The target was the putative ribosomal N-acetyltransferase YdaF.

Target sequence: MIGQVAVRRFPALTVSTPRTEVRQLVAADAEAVDEVFADRQTQRWLPLADSSGQIDGRAWCTELARQRRDSGEGDHWAVVRREDQRVVGCLWTRRTDWGARLTEVSYAIAPHARGYGLAAEAVDAVAIALILEHGFQRVELRVAPGNVASRRVAEKAGFSYEGLLRNAGFVHGARVDLELWSFVSADLR

Starting minibinder: MEMTKEEKIETLRELYEELYARYGDNGPVAKLLRHLAFALENPERFTNEILDRMIEFVEEVLA

Modelled complex:
């Protein structure tokens, strides 16, 4: 039975692709996560409301992820490069709506691992797993218009552009528009 | 009457073959087939609840 069951915990997710593994973060990942979020290009486009500083990698991997999973609001994942088992990025959810069976995915990849298509590969596989394994009907990406790399990820992951959300984002103290992209259950039919 | 995990895997395999026979491995079905193939090759990574959801999804696609 679906729908009315009080599933307060966000489902566990582990996904494998030819070049990546997406798994729950652990405390040992903290340094890699710090490195991902400390990067200036990551910070340029990261829509951190009221964030004036760095994301704490230890908290991101442990209590923050656990709190979001336990409340059903979302989760935080490692993007692991299978070739060398290095954590090369983070993938996490935002704006989970269980009534509508939708969530938003965000991601950041370390600079040394960018440009090889790993983000698109991981995002595609996670979106499919959310739909097929966990009953989601819609997975969203939101892209700042100037972020060409992020738009290419949405395209390569097979997401469809739906429009421009006016004043939907807040980046470094300024209101920004966001492009809305989606992958839905019908896209697998 | 609840199917065993082995029975769910065999059901999923039959559905995979039917999906492939009807649609081939092109377009949107390719992503579905890829995910199912991984599950069939790595059944220990999937719970009974997840297998049930995937079976239901594919049955709806084939309906």
């Amino acid at each position: 039975m679906i729908g009315q069951v009080a599933v307060r915990r966000f489902p566990a997710l582990t996904v494998s692709t030819p070049r990546t593994e997406v798994r729950q973060l652990v405390a040992a990942d903290a340094e890699a996560v710090d490195e991902v979020f400390a990067d200036r290009q990551t910070q340029r486009w990261l829509p951190l409301a009221d964030s004036s500083g760095q994301i704490d990698g230890r908290a991101w991997c442990t209590e923050l992820a656990r709190q979001r999973r336990d409340s059903g609001e979302g989760d935080h994942w490692a993007v692991v490069r299978r070739e060398d088992q290095r954590v090369v990025g983070c993938l996490w959810t935002r704006r989970t709506d269980w009534g509508a069976r939708l969530t938003e995915v965000s991601y950041a990849i370390a600079p040394h691992a960018r440009g090889y298509g790993l983000a698109a590969e991981a995002v595609d596989a996670v979106a499919i797993a959310l739909i097929l394994e966990h009953g989601f009907q819609r997975v969203e990406l939101r892209v700042a218009p100037g972020n060409v790399a992020s738009r290419r990820v949405a395209e390569k992951a097979g997401f469809s552009y739906e429009g421009l959300l006016r004043n939907a984002g807040f980046v470094h103290g300024a209101r920004v528009d966001l492009e809305l992209w989606s992958f839905v259950s019908a896209d697998l039919r | 009457m609840e199917m065993t995990k082995e029975e769910k895997i065999e059901t999923l395999r039959e559905l995979y073959e039917e999906l492939y026979a009807r649609y081939g491995d092109n377009g949107p079905v390719a992503k579905l087939l890829r995910h199912l193939a991984f599950a069939l090759e790595n059944p220990e990574r999937f719970t009974n609840e997840i297998l049930d959801r995937m079976i239901e999804f594919v049955e709806e696609v084939l309906a």

All the structures and binding effects described here came from computational prediction, and none was measured.

The first step, L32V, was predicted to tighten binding. On the binder's helix 2, leucine had rested against target L132, whereas valine met target L188. Binder K31 also reached L188, although binder E60 lost its salt bridge to target R189. The shorter side chain may have let the helix settle better against these leucines, and this design became the baseline.

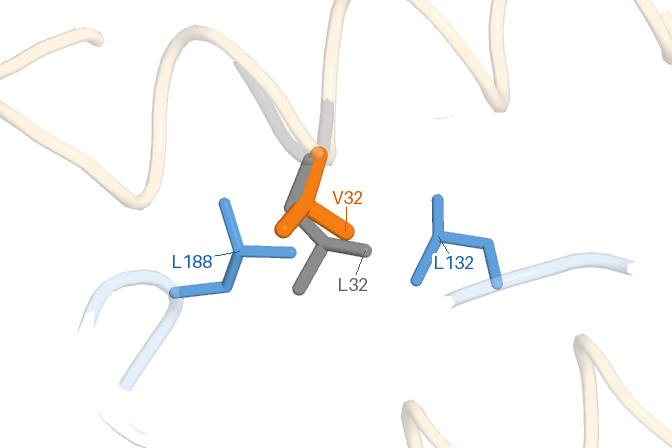
L32V beside target L132 and L188, with the old side chain gray, the new one orange and target residues blue. The close-ups each come from a single predicted structure, whose polar contacts are dashed; some don't hold up in repeat predictions, and the text doesn't count them.

V61I, on helix 3, left predicted binding about the same. Both side chains only grazed target L188 and R189, so the extra carbon apparently had little to work with. Valine stayed.

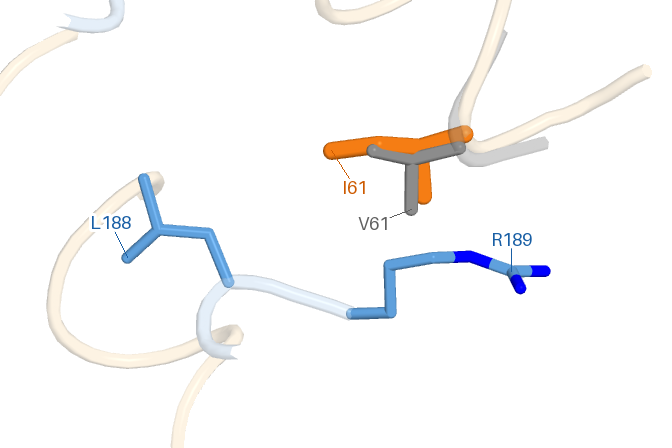
V61I with target L188 and R189.

With P28G, the modelled interface improved. Proline on helix 2 had leaned against target D187 and L188, while glycine hardly reached them, and binder K31 lost a hydrogen bond to the backbone of target A157. Those losses did not explain the gain, though removing the rigid ring may have eased crowding or backbone strain. The change was kept.

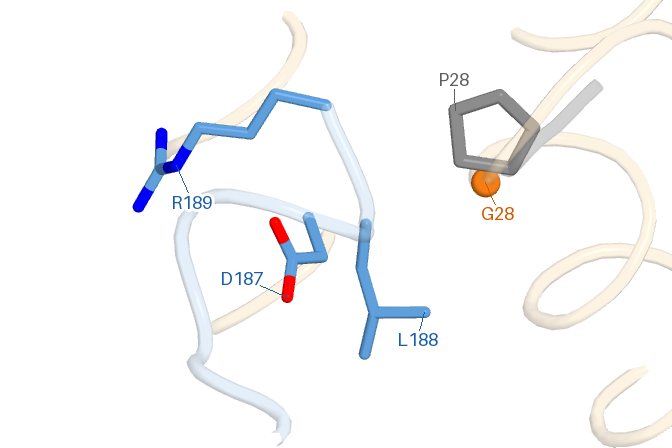
P28G near target D187, L188 and R189.

V29W+K31Y was predicted to bind far more weakly. Binder position 29 moved its contact from target R189 to L188. At position 31, tyrosine still touched target D124 and I128 and reached T17 and E121, but gave up lysine's contacts with F183 and L188. The salt bridges from binder K31 and R34 to target D124 both disappeared. Lost charge pairing or added bulk on helix 2 could have been responsible, and the pair was dropped.

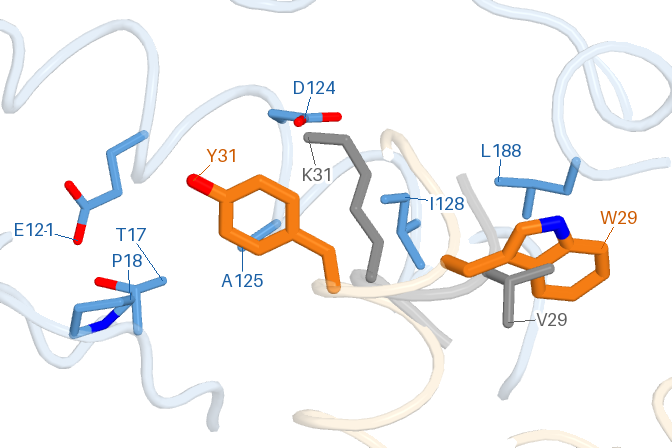
V29W+K31Y, with the old binder laid onto the new pose, near target T17, E121, D124, I128 and L188.

E17A made no appreciable difference to the prediction. Neither glutamate nor alanine at this helix 1 site made steady contact with the target, and the baseline stood.

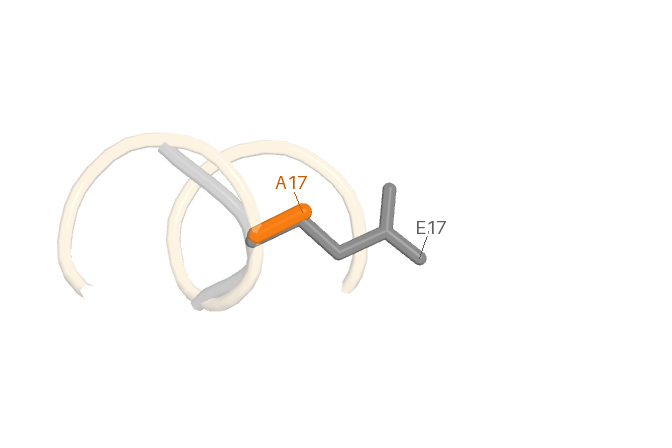
E17A, with no target residue close enough to draw.

After V32R, the modelled interface deteriorated sharply. In the baseline, valine lay against both target L132 and L188. The arginine variant could not be placed reliably, so its contacts were unknown, but a long, charged side chain was probably a poor match for two leucines. Valine was retained.

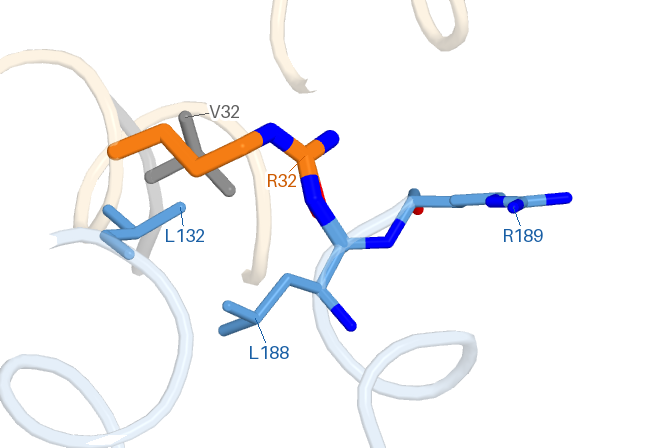
V32R with target L132, L188 and R189.

H35Y+F57M gave much weaker predicted binding. On helix 2, tyrosine preserved histidine's contacts with target I128, A129 and L132, and still hydrogen-bonded to target E133. On helix 3, phenylalanine had spanned target I131, L132 and L188, while methionine reached only L132. Losing the ring's broad hydrophobic coverage was a plausible cause, though the larger residue at 35 could also have contributed. Neither change was kept.

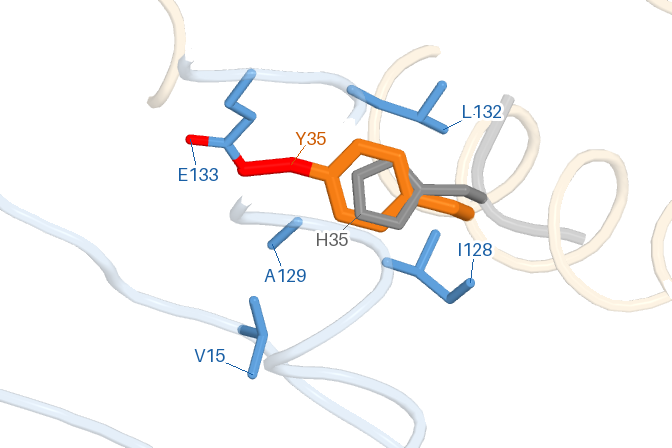
H35Y among target V15, I128, A129, L132 and E133.

H35K+R53E was also predicted to bind far more weakly. Binder H35 had covered the target's I128, A129 and L132 while bonding to E133, and binder R53 on helix 3 had lain against target E133 and H134. No dependable arrangement emerged for the variant. Lysine may have replaced the flat ring poorly, or the new glutamate may have repelled target E133. The pair was discarded.

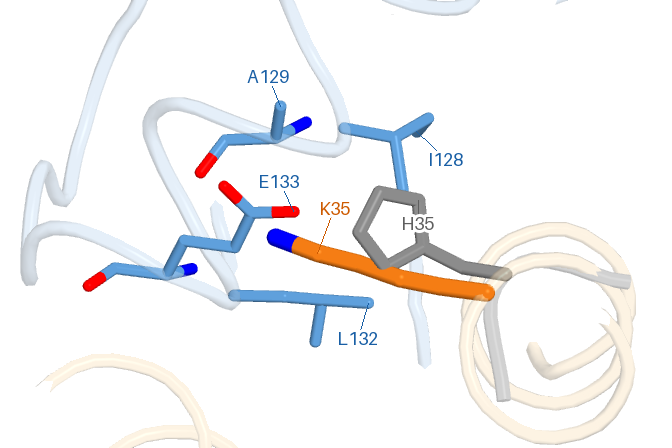
H35K, with the variant laid onto the earlier design's pose, beside target I128, A129, L132 and E133.

A30Q+R53N improved the modelled interface. Position 30 on helix 2 had no steady target contact before or after. At 53, asparagine gave up arginine's contact with target H134 but stayed against E133 and hydrogen-bonded to its backbone, a job well suited to a short amide. Binder N26 gained a hydrogen bond to the backbone of target R189, while binder K31 left target F183 and binder R34 lost its salt bridge to target D124. The new hydrogen bonds may have outweighed the losses, but neither change was tested alone. Both entered the baseline.

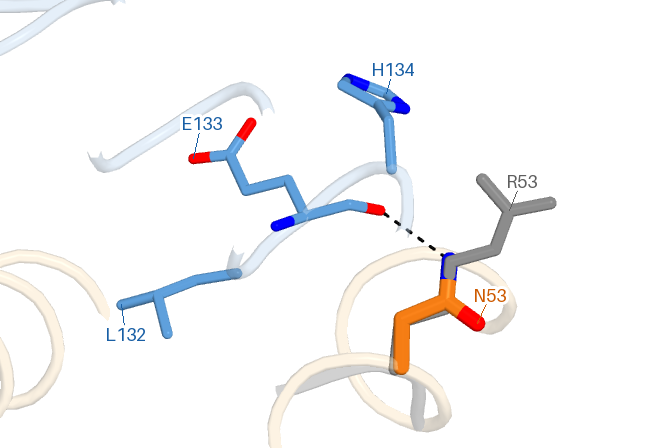
R53N beside target L132, E133 and H134.

Predicted binding held level with E60D, on helix 3. Glutamate's salt bridge to target R189 gave way to a hydrogen bond from the binder's backbone to the same residue, apparently an even trade. E60 remained.

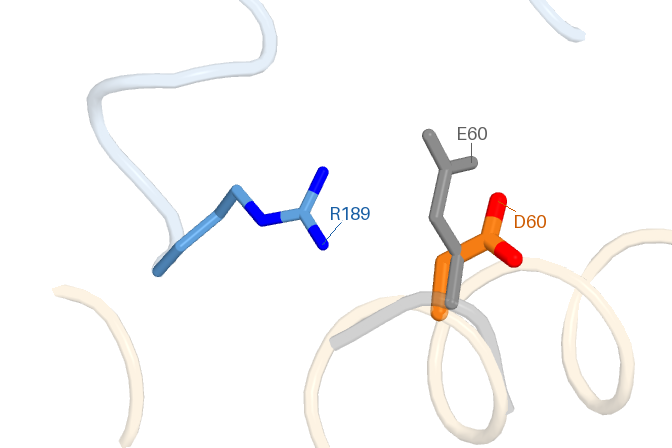
E60D with target R189.

The modelled interface deteriorated with V29R+F38D, both on helix 2. Arginine kept valine's contact with target R189 and bonded to its backbone, but binder N26 lost its own bond there. Aspartate did not replace phenylalanine's contact with target S16, and binder R45 lost its salt bridge to target E21. Either disturbance could have mattered, and the pair was not carried forward.

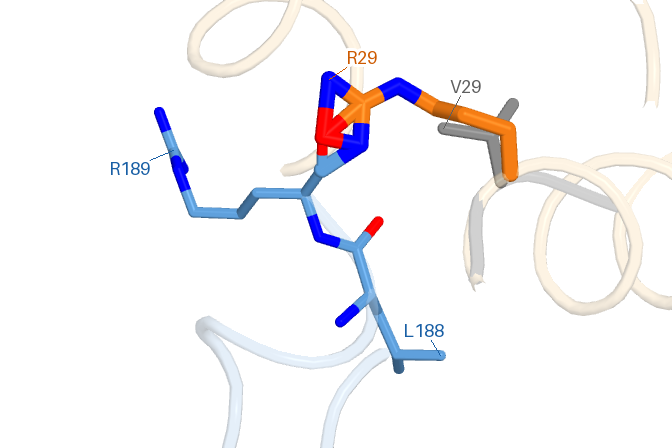
V29R beside target L188 and R189.

V32W+F38L weakened predicted binding greatly. Tryptophan added target I128, I131 and F183 to the two leucines that valine had touched. However, binder V29 shifted from target R189 to L188, and binder K31 came off L188. Leucine at 38 made no steady contact, and binder R45 lost its hydrogen bond to target S16. The big indole may have displaced its neighbours, or losing the S16 contacts may have been costly. The baseline was unchanged.

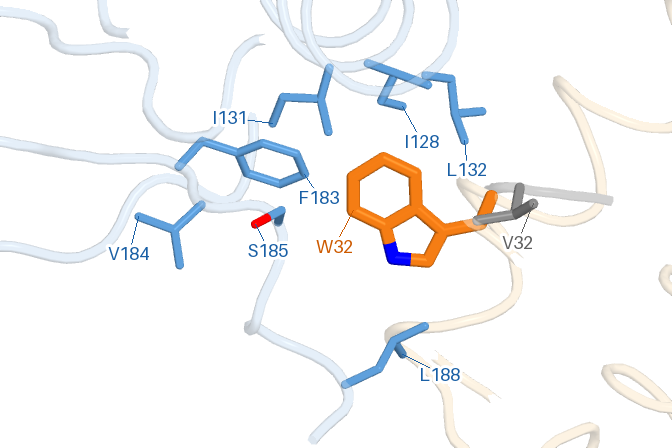
V32W among target I128, I131, L132, F183 and L188.

N42H was neutral in the prediction and was not adopted. This binder loop position had no lasting contact with the target as either asparagine or histidine.

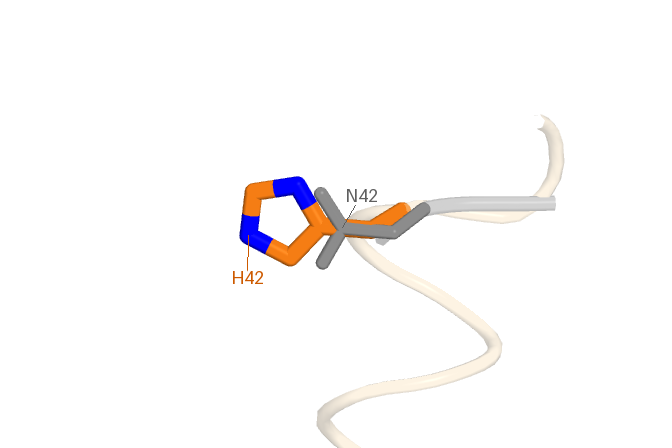
N42H, with no target residue near enough to show.

E17A+E60D was predicted to bind about as well as the baseline, as each change had separately. Binder position 17 stayed out of contact, and this time D60 preserved the salt bridge to target R189, suggesting that either acid could serve. Neither change was taken up.

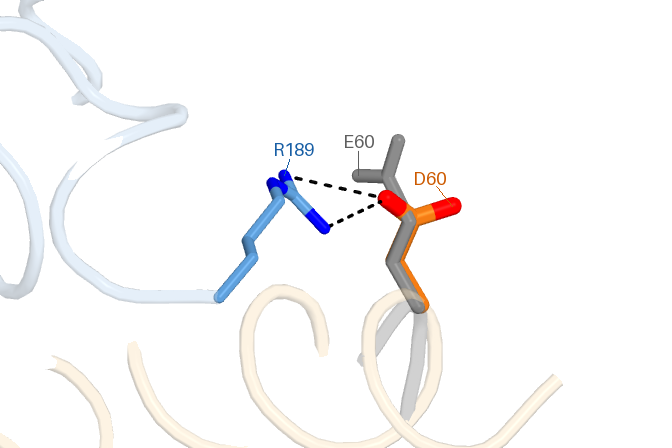
E60D next to target R189.

K8R had no real effect on modelled binding. It exchanged one positive side chain for another on helix 1, where neither engaged the target steadily, and lysine stayed.

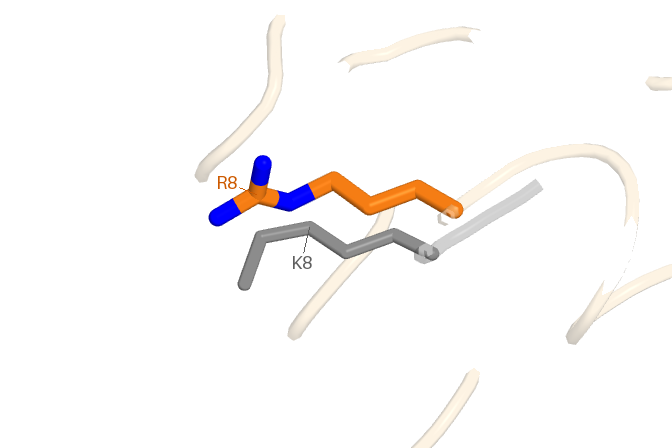
K8R, with no target residue within drawing range.

V29Y was predicted to bind more weakly. Tyrosine kept valine's contact with target R189 and added L188, but binder N26 lost its hydrogen bond to the R189 backbone. That bond had also vanished in the arginine variant, so bulk at 29 may have disturbed the neighbouring binder loop. The change was rejected.

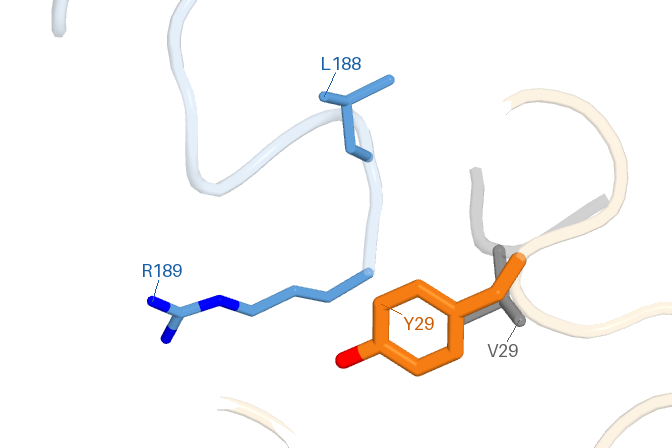
V29Y beside target L188 and R189.

With M1S, the prediction was essentially unchanged. The binder's first residue made no steady target contact in either form. Binder R34 regained its salt bridge to target D124 without evident benefit, and methionine was retained.

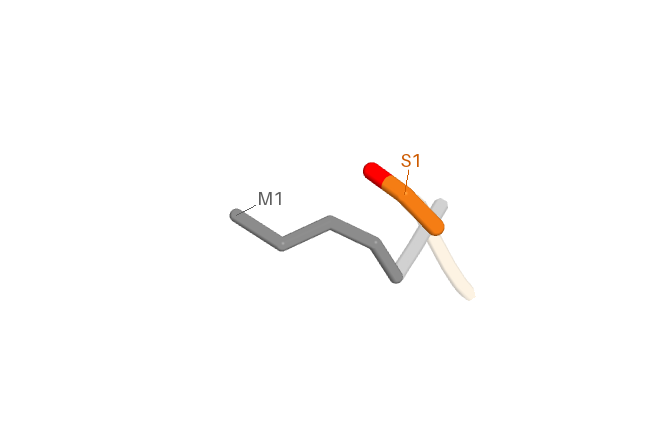
M1S, with no target residue close enough to appear.

K31A made the modelled interface deteriorate. Lysine had paired its charged tip with target D124 and lain against I128 and L188, while alanine only brushed those two hydrophobic residues. This single change suggested that lysine's charge, its reach or both were useful, and K31 stayed.

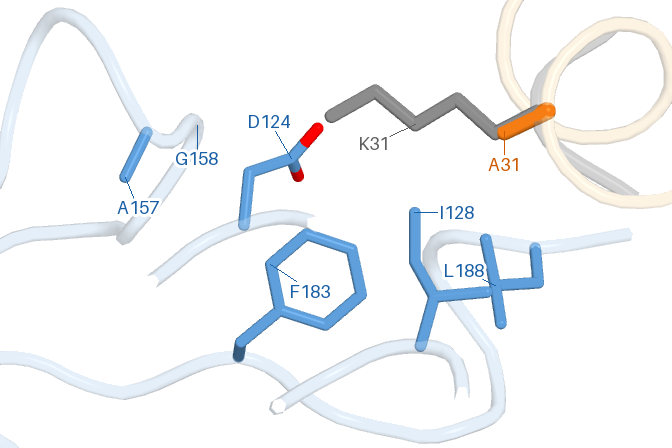
K31A with target D124, I128, F183 and L188.

The best design overall carried P28G+A30Q+L32V+R53N. It was predicted to bind far more tightly than the starting minibinder, with a confidently modelled interface.

Final sequence: MEMTKEEKIETLRELYEELYARYGDNGGVQKVLRHLAFALENPERFTNEILDNMIEFVEEVLA

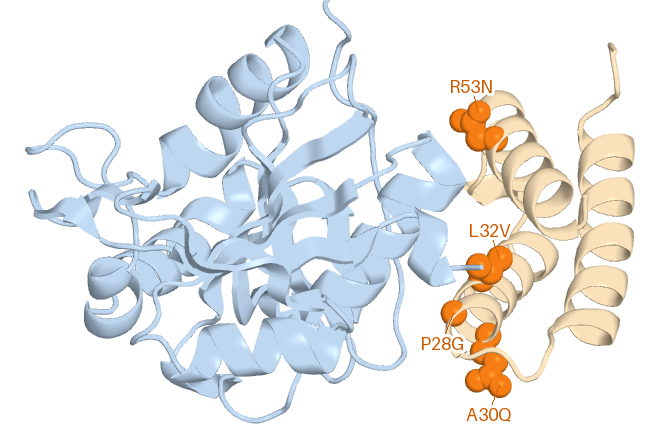
The final complex, with the target pale blue, the binder pale orange and side chains that differ from the start as orange spheres.

The predictions favored a binder that covered the target's hydrophobic patch of I128, A129, I131, L132 and L188 with well-fitted side chains: a compact valine at 32, histidine at 35 that also bonded to target E133, and phenylalanine at 57, supported by M54. Around that patch, they favored a long, positive residue at 31 facing target D124, glycine over proline at 28, and a small valine at 29. Asparagine at 53, adopted together with Q30, bonded to the target's backbone, as did binder N26. Binder F38 and R45 held the edge at target S16 and E21, and either acid at 60 suited target R189. The evidence for positions 35, 38, 53 and 57 came only from paired changes, so those preferences were less certain.

The changes to avoid, on these predictions, were arginine at 32, large residues at 29, shortening K31 to alanine, and probably bulk at 32 or loss of the rings at 38 and 57. Changes at the noncontacting positions 1, 8, 17 and 42 offered nothing, and a side chain that touched more of the target did not reliably bring tighter predicted binding.